# Mutating a nanobody against TsaE

The target was TsaE from Flavobacteriaceae, the ATPase subunit of the tRNA threonylcarbamoyltransferase complex.

Target sequence: MNIIYNIEDLDDIAKLLVSQAKSNLILFHGDMGVGKTTLIKAILKHLGCNADSKSPTFSIVEEYNCQAGSLVYHMDCYRLENEEEAYEMGLYEYFDEEHLTLIEWPSRISAMLPDSGLNVYLEFVDPDTRKISLK

Starting nanobody, numbered sequentially along the chain: QVQLVESGGGLVQAGGSLRLSCAASGSNSEHNFTGWYRQAPGKQRELVAAIFKRGLTVYADSVKGRFTLSRDNAKNTVYLQMNSLKPEDTAVYYCNVPSDDGYWGQGTQVTVSS

Computed backbone of the complex, before any changes:
């Protein structure tokens, strides 16, 4: 499924992506600055989430308390050196299918990721327009 | 909380047409994102089509060119026009606005005979 959308559609893209995340795992692919974090923030807004960091020993994972008492995780793998580091941190524990987990730079941890995740490929079109491909 | 009621399902021969309706009511009745989903026996619920607040429409590849979304803002109703129906379109059809509470209506049965 391919969608070309305007920045004003961002909130509805967020609703769509949540509806498509059957395994509670969304993997965001795309170049630096393409808008992955902006799209993640739109998802968090849709879910009524407030920031509540509970991982003081490292900053890769942010935990959010959201509407109806649900938990959502945002994981940014950009600065991981290798997959062994991610394994030593226990990052695989966040793939429990019970809590929605949103991952930037998922290629940094590809071997530990389950096959069931929603892959979102984000591409620049113009300043106000993006293309997403869902796999 | 928005309440959604699906209607318009039925039995139709292959190649036939049906129009499904999704009527919205409740405390937030402004026109918003509305998705149509379907679930066949023994399968997961899947997205069929969605209409965005600004009117952008999205279709699953399996229904593209056969199904058309439209919206009547005065009635807070979204219509799914289903043409050239196939036996594999047989399912319970649901309309939904995605939310954290997982709210789903009763759905409407569509049965396409060969």
């Amino acid at each position: 499924m391919n969608i070309i959308y305007n920045i004003e559609d961002l909130d509805d893209i967020a609703k769509l992506l949540v509806s498509q995340a059957k395994s509670n795992l969304i993997l965001f692919h795309g170049d630096m600055g393409v808008g992955k974090t902006t799209l993640i923030k739109a998802i968090l807004k849709h879910l009524g989430c407030n920031a509540d960091s509970k991982s003081p020993t490292f900053s890769i994972v942010e935990e959010y308390n959201c509407q109806a008492g649900s938990l959502v995780y945002h994981m940014d793998c950009y600065r991981l050196e290798n997959e062994e580091e991610a394994y030593e941190m226990g990052l695989y524990e966040y793939f429990d299918e019970e809590h929605l987990t949103l991952i930037e730079w998922p290629s940094r941890i590809s071997a530990m990721l389950p096959d069931s995740g929603l892959n979102v490929y984000l591409e620049f079109v113009d300043p106000d327009t993006r293309k997403i491909s869902l796999k | 909380q928005v309440q959604l009621v699906e209607s318009g399902g039925g039995l139709v021969q292959a190649g036939g047409s049906l129009r499904l309706s999704c009527a919205a009511s409740g405390s937030n009745s402004e026109h918003n994102f509305t998705g149509w989903y379907r679930q066949a026996p023994g399968k997961q619920r899947e997205l069929v089509a969605a209409i965005f607040k600004r009117g952008l429409t999205v279709y699953a590849d399996s229904v593209k060119g056969r199904f058309t979304l439209s919206r009547d803002n005065a009635k807070n109703t979204v219509y799914l026009q289903m043409n050239s129906l196939k036996p594999e379109d047989t399912a319970v059809y649901y309309c939904n606005v995605p939310s954290d509470d997982g709210y789903w209506g009763q759905g409407t049965q569509v049965t396409v005979s060969s």

All structures here were computed rather than measured, so every effect on binding is a prediction.

## 1. L56I

L56, in the binder's CDR2, rested against Y5 on a strand of the target. L56I left the predicted hold on the target about as it was, and the starting design remained the current lead.

Isoleucine kept the Y5 contact and also reached target D9. The two side chains are equally large and similarly hydrophobic, which probably let one stand in for the other.

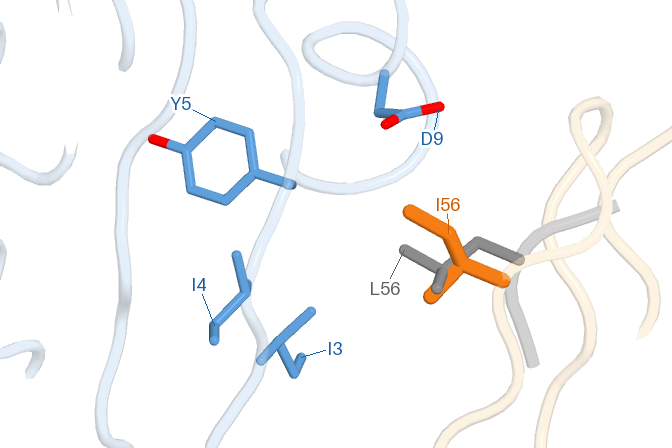
L56I near target I3, I4, Y5 and D9, with the old side chain in gray, the new one in orange and target residues in blue. In every panel, a dashed line is a polar contact in that particular model; some don't hold up in repeat predictions, and the text doesn't count them.

## 2. K53Y

K53, also in CDR2, hydrogen-bonded through its backbone to D12 on a target helix. When the binder took on K53Y, the result was a large loss of predicted binding.

The model could not place this variant reliably. Tyrosine has the same backbone to offer, so the cause may have been its bulky ring or the loss of positive charge near an acidic surface.

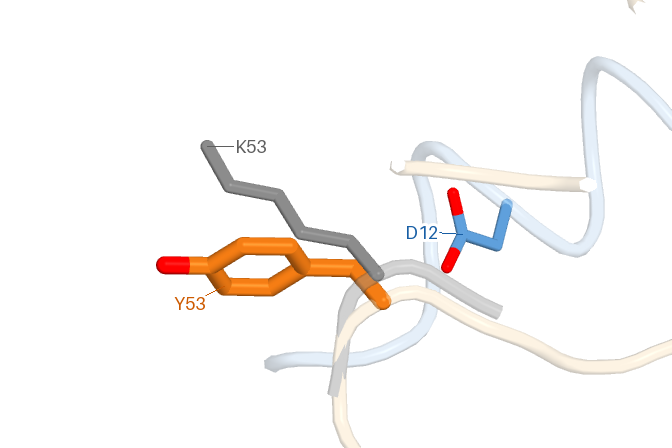
K53Y beside target D12.

## 3. K53N

This design put a small, neutral amide at the position whose backbone bonded to target D12. With K53N, the modelled association seemed to deteriorate sharply.

Again no dependable complex emerged. Bulk alone could not account for both replacements, which suggested that lysine's charge or flexibility mattered.

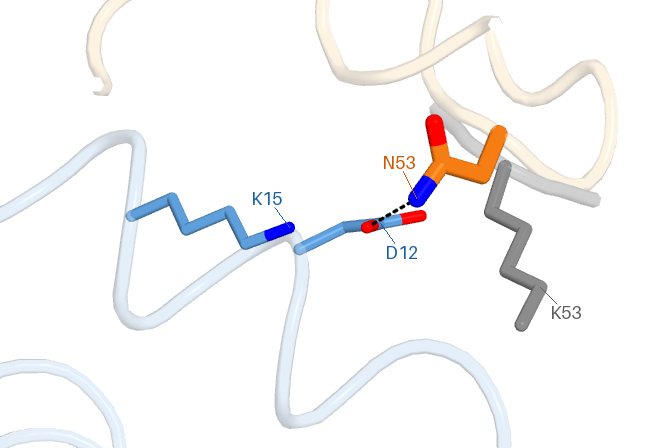
K53N with target D12 and K15.

## 4. D100E

D100, in the binder's CDR3, only grazed target Q67. When introduced, D100E had essentially no effect on predicted binding, and it was not kept.

The longer glutamate found no consistent partner on the target. Keeping the same charge at the fringe of the interface probably left little to gain or lose.

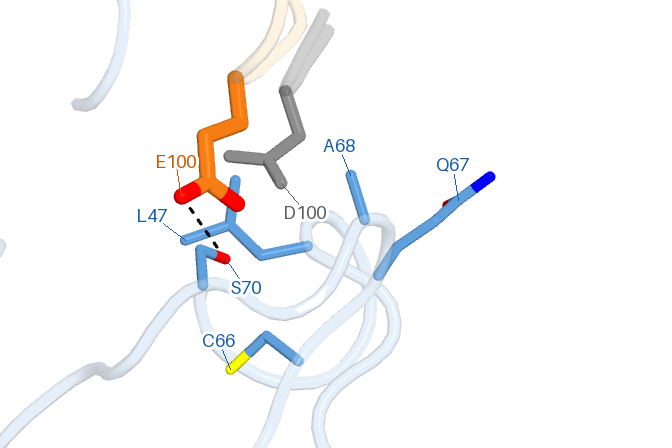
D100E near target L47, C66, Q67, A68 and S70.

## 5. F52H

F52 in CDR2 lay against D9, D12 and I13 of the target helix. Checked in silico, F52H looked like a major downgrade.

The variant's position on the target was uncertain. Histidine is smaller and more polar than phenylalanine, and likely made a poor cover for the hydrophobic I13.

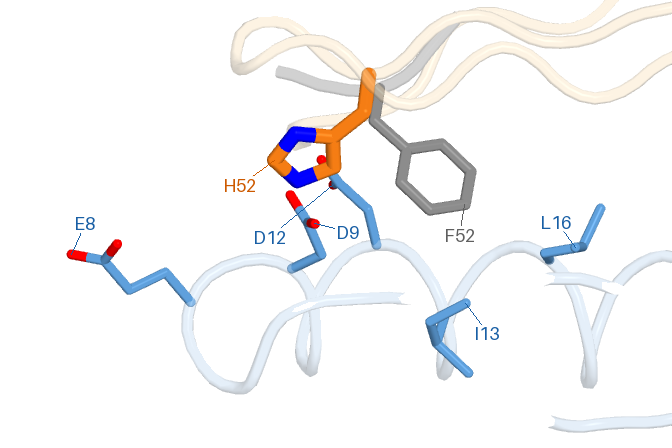
F52H laid onto the earlier design's pose, with target E8, D9, D12, I13 and L16.

## 6. F33L

F33, in the binder's CDR1, contacted target D12, K15 and L16. Carrying F33L, the binder was predicted to attach more firmly, and this design became the current lead.

Leucine retained only the D12 contact, so the contacts did not explain the gain. Perhaps a smaller hydrophobic side chain let the surrounding loops settle more comfortably against the helix.

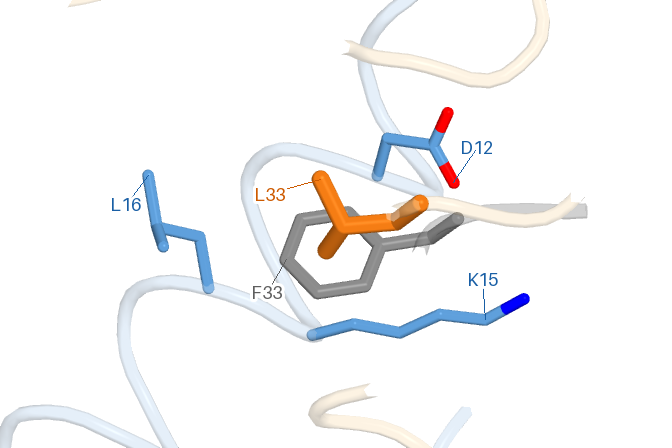
F33L facing target D12, K15 and L16.

## 7. V58I

In the current lead, V58 of CDR2 sat against M1 and I3 on the target's N-terminal strand. V58I left the predicted hold far looser.

No trustworthy arrangement was found for the pair. Isoleucine adds just one carbon to valine, so the likeliest reading was a snug site with no room to spare.

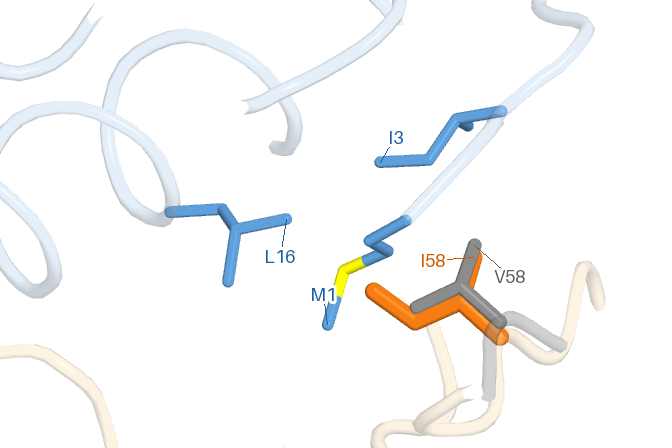
V58I with target M1, I3 and L16.

## 8. K53R

The binder's K53 still made its backbone hydrogen bond to target D12. With K53R in its place, the result was a loss of predicted binding, though a milder one than with tyrosine or asparagine.

Arginine preserved the bond but brought its charge close to the target's positive K15. Together, the substitutions suggested that a long, basic side chain suited this position, with lysine better able to avoid that repulsion.

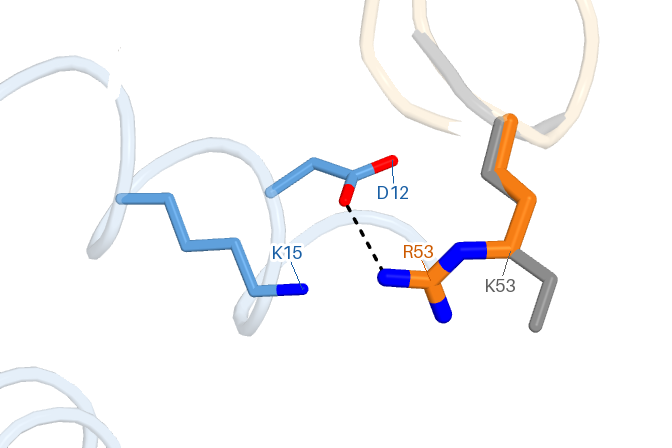
K53R between target D12 and K15.

## 9. R54Q

R54 in CDR2 leaned on target E8 and formed salt bridges with E8 and D9. With R54Q, the modelled association seemed to deteriorate severely.

The model gave no reliable complex. Glutamine cannot form salt bridges, and presumably supplied nothing to make up for them at this acidic end of the helix.

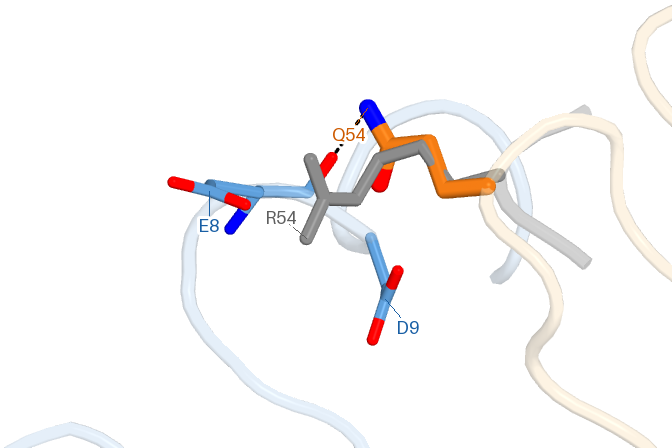
R54Q beside target E8 and D9.

## 10. L33I

L33, the CDR1 residue gained in design 6, touched target D12. When introduced into the current lead, L33I greatly impaired predicted binding.

This variant could not be docked with any certainty. Isoleucine branches right next to the backbone, whereas leucine and phenylalanine both branch farther out, so shape probably mattered here beyond size alone.

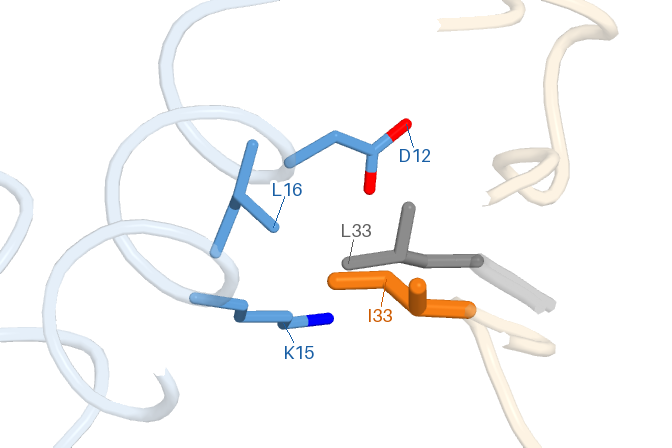
L33I facing target D12, K15 and L16.

## 11. L56V

This design shortened the CDR2 leucine that lay against target Y5. Checked in silico, L56V looked like a downgrade.

Valine lost Y5 and only brushed target I4 and D9, while the binder's F52 picked up a contact with target I3. Since isoleucine had been tolerated, the problem was probably insufficient reach rather than branching.

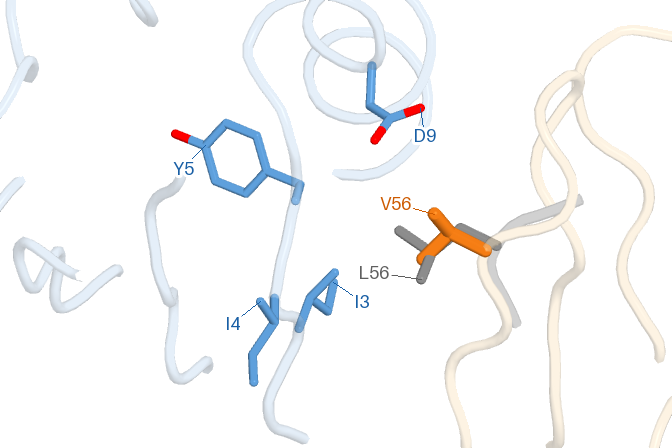
L56V near target I3, I4, Y5 and D9.

## 12. R54N+L56Y

Both positions lay in CDR2, where R54 paired with target E8 and D9 and L56 touched target Y5. Carrying R54N+L56Y, the binder was expected to attach much less firmly.

Its placement was too uncertain to read contacts from. Asparagine gave up the salt bridges and tyrosine may have crowded the strand, but their effects could not be separated.

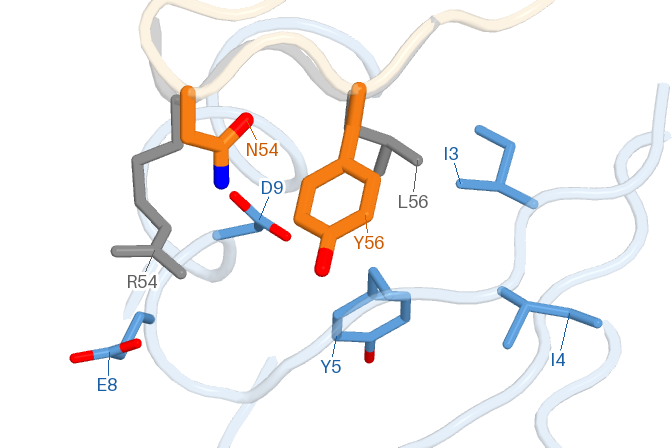
R54N+L56Y laid onto the earlier design's pose, with target I3, I4, Y5, E8 and D9.

## 13. R54W

Here a large aromatic residue replaced the arginine that bridged to target E8 and D9. R54W left the computed hold far looser than that of the current lead.

No well-defined complex resulted. Tryptophan's mostly nonpolar ring system was likely a poor partner for the carboxylates, and may also have been hard to accommodate.

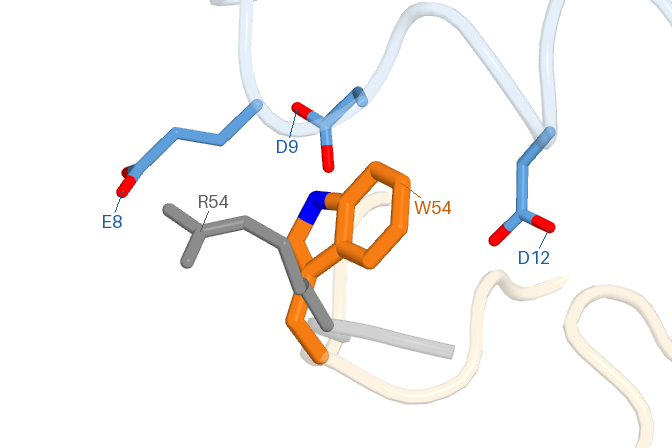
R54W laid onto the earlier design's pose, with target E8, D9 and D12.

## 14. R54T+P98D

R54 formed salt bridges with target E8 and D9, while P98 in CDR3 made only glancing contact with target K15 and S19. When the binder took on R54T+P98D, the result was an improvement in predicted binding. This design, which also carried F33L, became the current lead.

T54 nestled against E8 and D9 and hydrogen-bonded to D9. D98 lay against K15 and formed a salt bridge with it, although it also came near the like-charged target D12. Neither mutation could be credited alone. Arginine was evidently not indispensable at position 54, perhaps because threonine's short side chain placed a hydroxyl where D9 could use it.

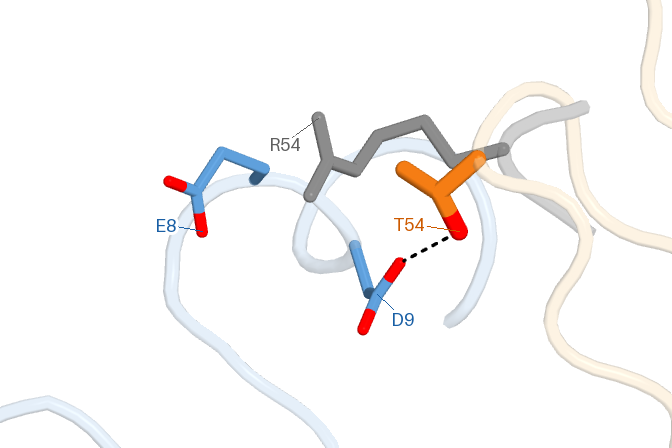
R54T beside target E8 and D9.

## 15. L56F+V58F

The binder's L56 and V58 covered target Y5 and I3, respectively. With L56F+V58F, the modelled association seemed to deteriorate drastically.

The model could not settle on a binding mode. Two added rings probably overfilled the space along the strand. That agreed with the sensitivity to V58I, although neither phenylalanine was tested alone.

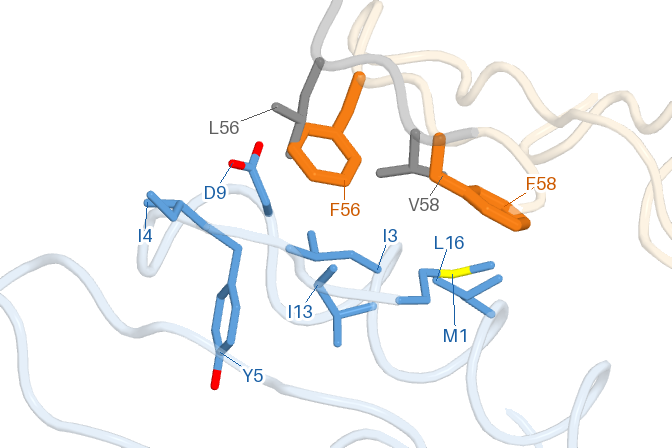
L56F+V58F with target M1, I3, I4, Y5, D9, I13 and L16.

## 16. D98I

D98 in CDR3 formed a salt bridge with target K15 while sitting close to the negative target D12. When introduced, D98I improved predicted binding, and this design became the current lead.

Isoleucine rested on target L16. Elsewhere, binder V58 gained contact with target M1 and binder D61 hydrogen-bonded to the M1 backbone, while binder L47 lost touch with M1 and T54 no longer pressed against target D9. Hydrophobic contact and relief from repulsion apparently outweighed the salt bridge, though the wider shifts may have contributed.

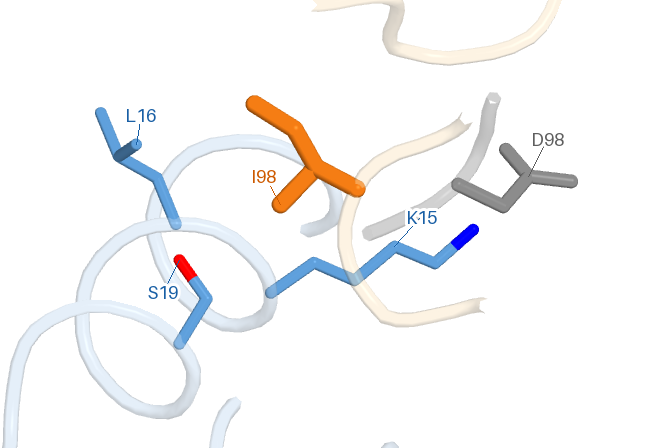
D98I with target K15, L16 and S19, the old binder laid onto the new pose.

## 17. L56Q+S99W

In the current lead, L56 touched target Y5 and D9, and S99 in CDR3 hydrogen-bonded to the backbone of target K15. Checked in silico, L56Q+S99W looked like a steep downgrade.

Q56 instead hydrogen-bonded to the backbone of target I4, and W99 lay against target H46. These contacts apparently did not repay the loss of leucine's packing and serine's hydrogen bond, but the share due to each mutation was unknown.

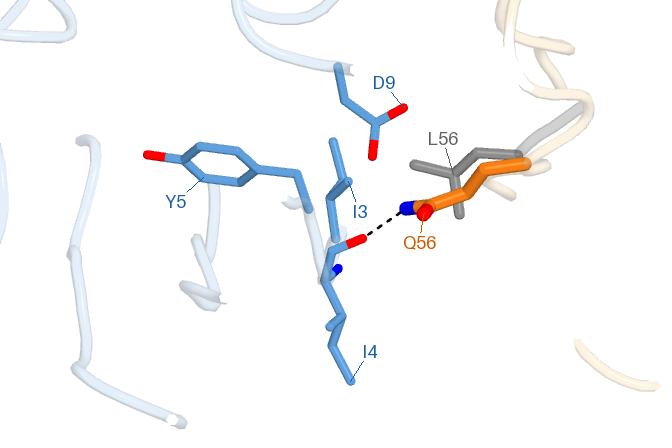
L56Q near target I3, I4, Y5 and D9.

## What the predictions favor

The best design overall was design 16, which carried F33L+R54T+P98I and was predicted to bind far better than the starting nanobody, with a confidently modelled interface.

Final sequence: QVQLVESGGGLVQAGGSLRLSCAASGSNSEHNLTGWYRQAPGKQRELVAAIFKTGLTVYADSVKGRFTLSRDNAKNTVYLQMNSLKPEDTAVYYCNVISDDGYWGQGTQVTVSS

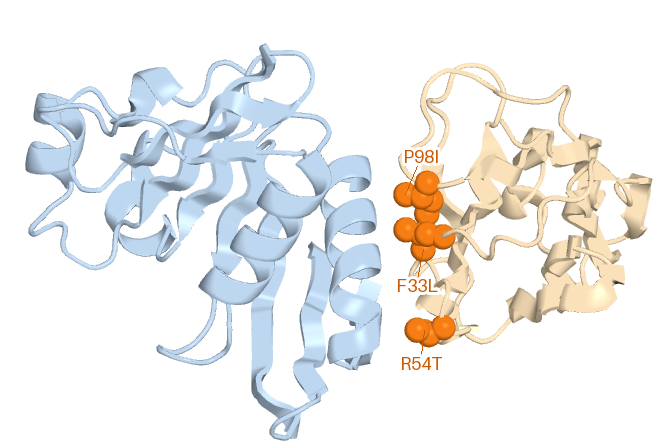
The final complex, with the target in pale blue, the binder in pale orange and side chains that differ from the start as orange spheres.

The predictions favor a binder that covers the target's helix from E8 to Q20 and the neighboring strand from M1 to Y5. Along the helix, CDR2 needs a hydrophobic ring at binder position 52, where phenylalanine covered target D9, D12, I13 and L16. Lysine is preferred at 53, with its backbone bonded to D12. Position 54 suits a residue that can engage the acidic E8 and D9, either arginine or, as seen alongside a change at 98, threonine.

Around target L16, the predictions favor aliphatic side chains, with leucine at binder position 33 and isoleucine at 98. Along the strand, they favor leucine or isoleucine at 56 and the compact valine at 58. Binder L47 against target Q20, and hydrogen bonds from binder D61 and S99 to the target's backbone, completed the modelled interface, although none of these was mutated alone.

The changes to avoid are histidine at 52, isoleucine at 33, glutamine or tryptophan at 54, a shorter side chain at 56 and extra bulk at 58. Charges near target D12 and K15 also call for care, because these opposite charges sit so close that a side chain drawn to one may be repelled by the other.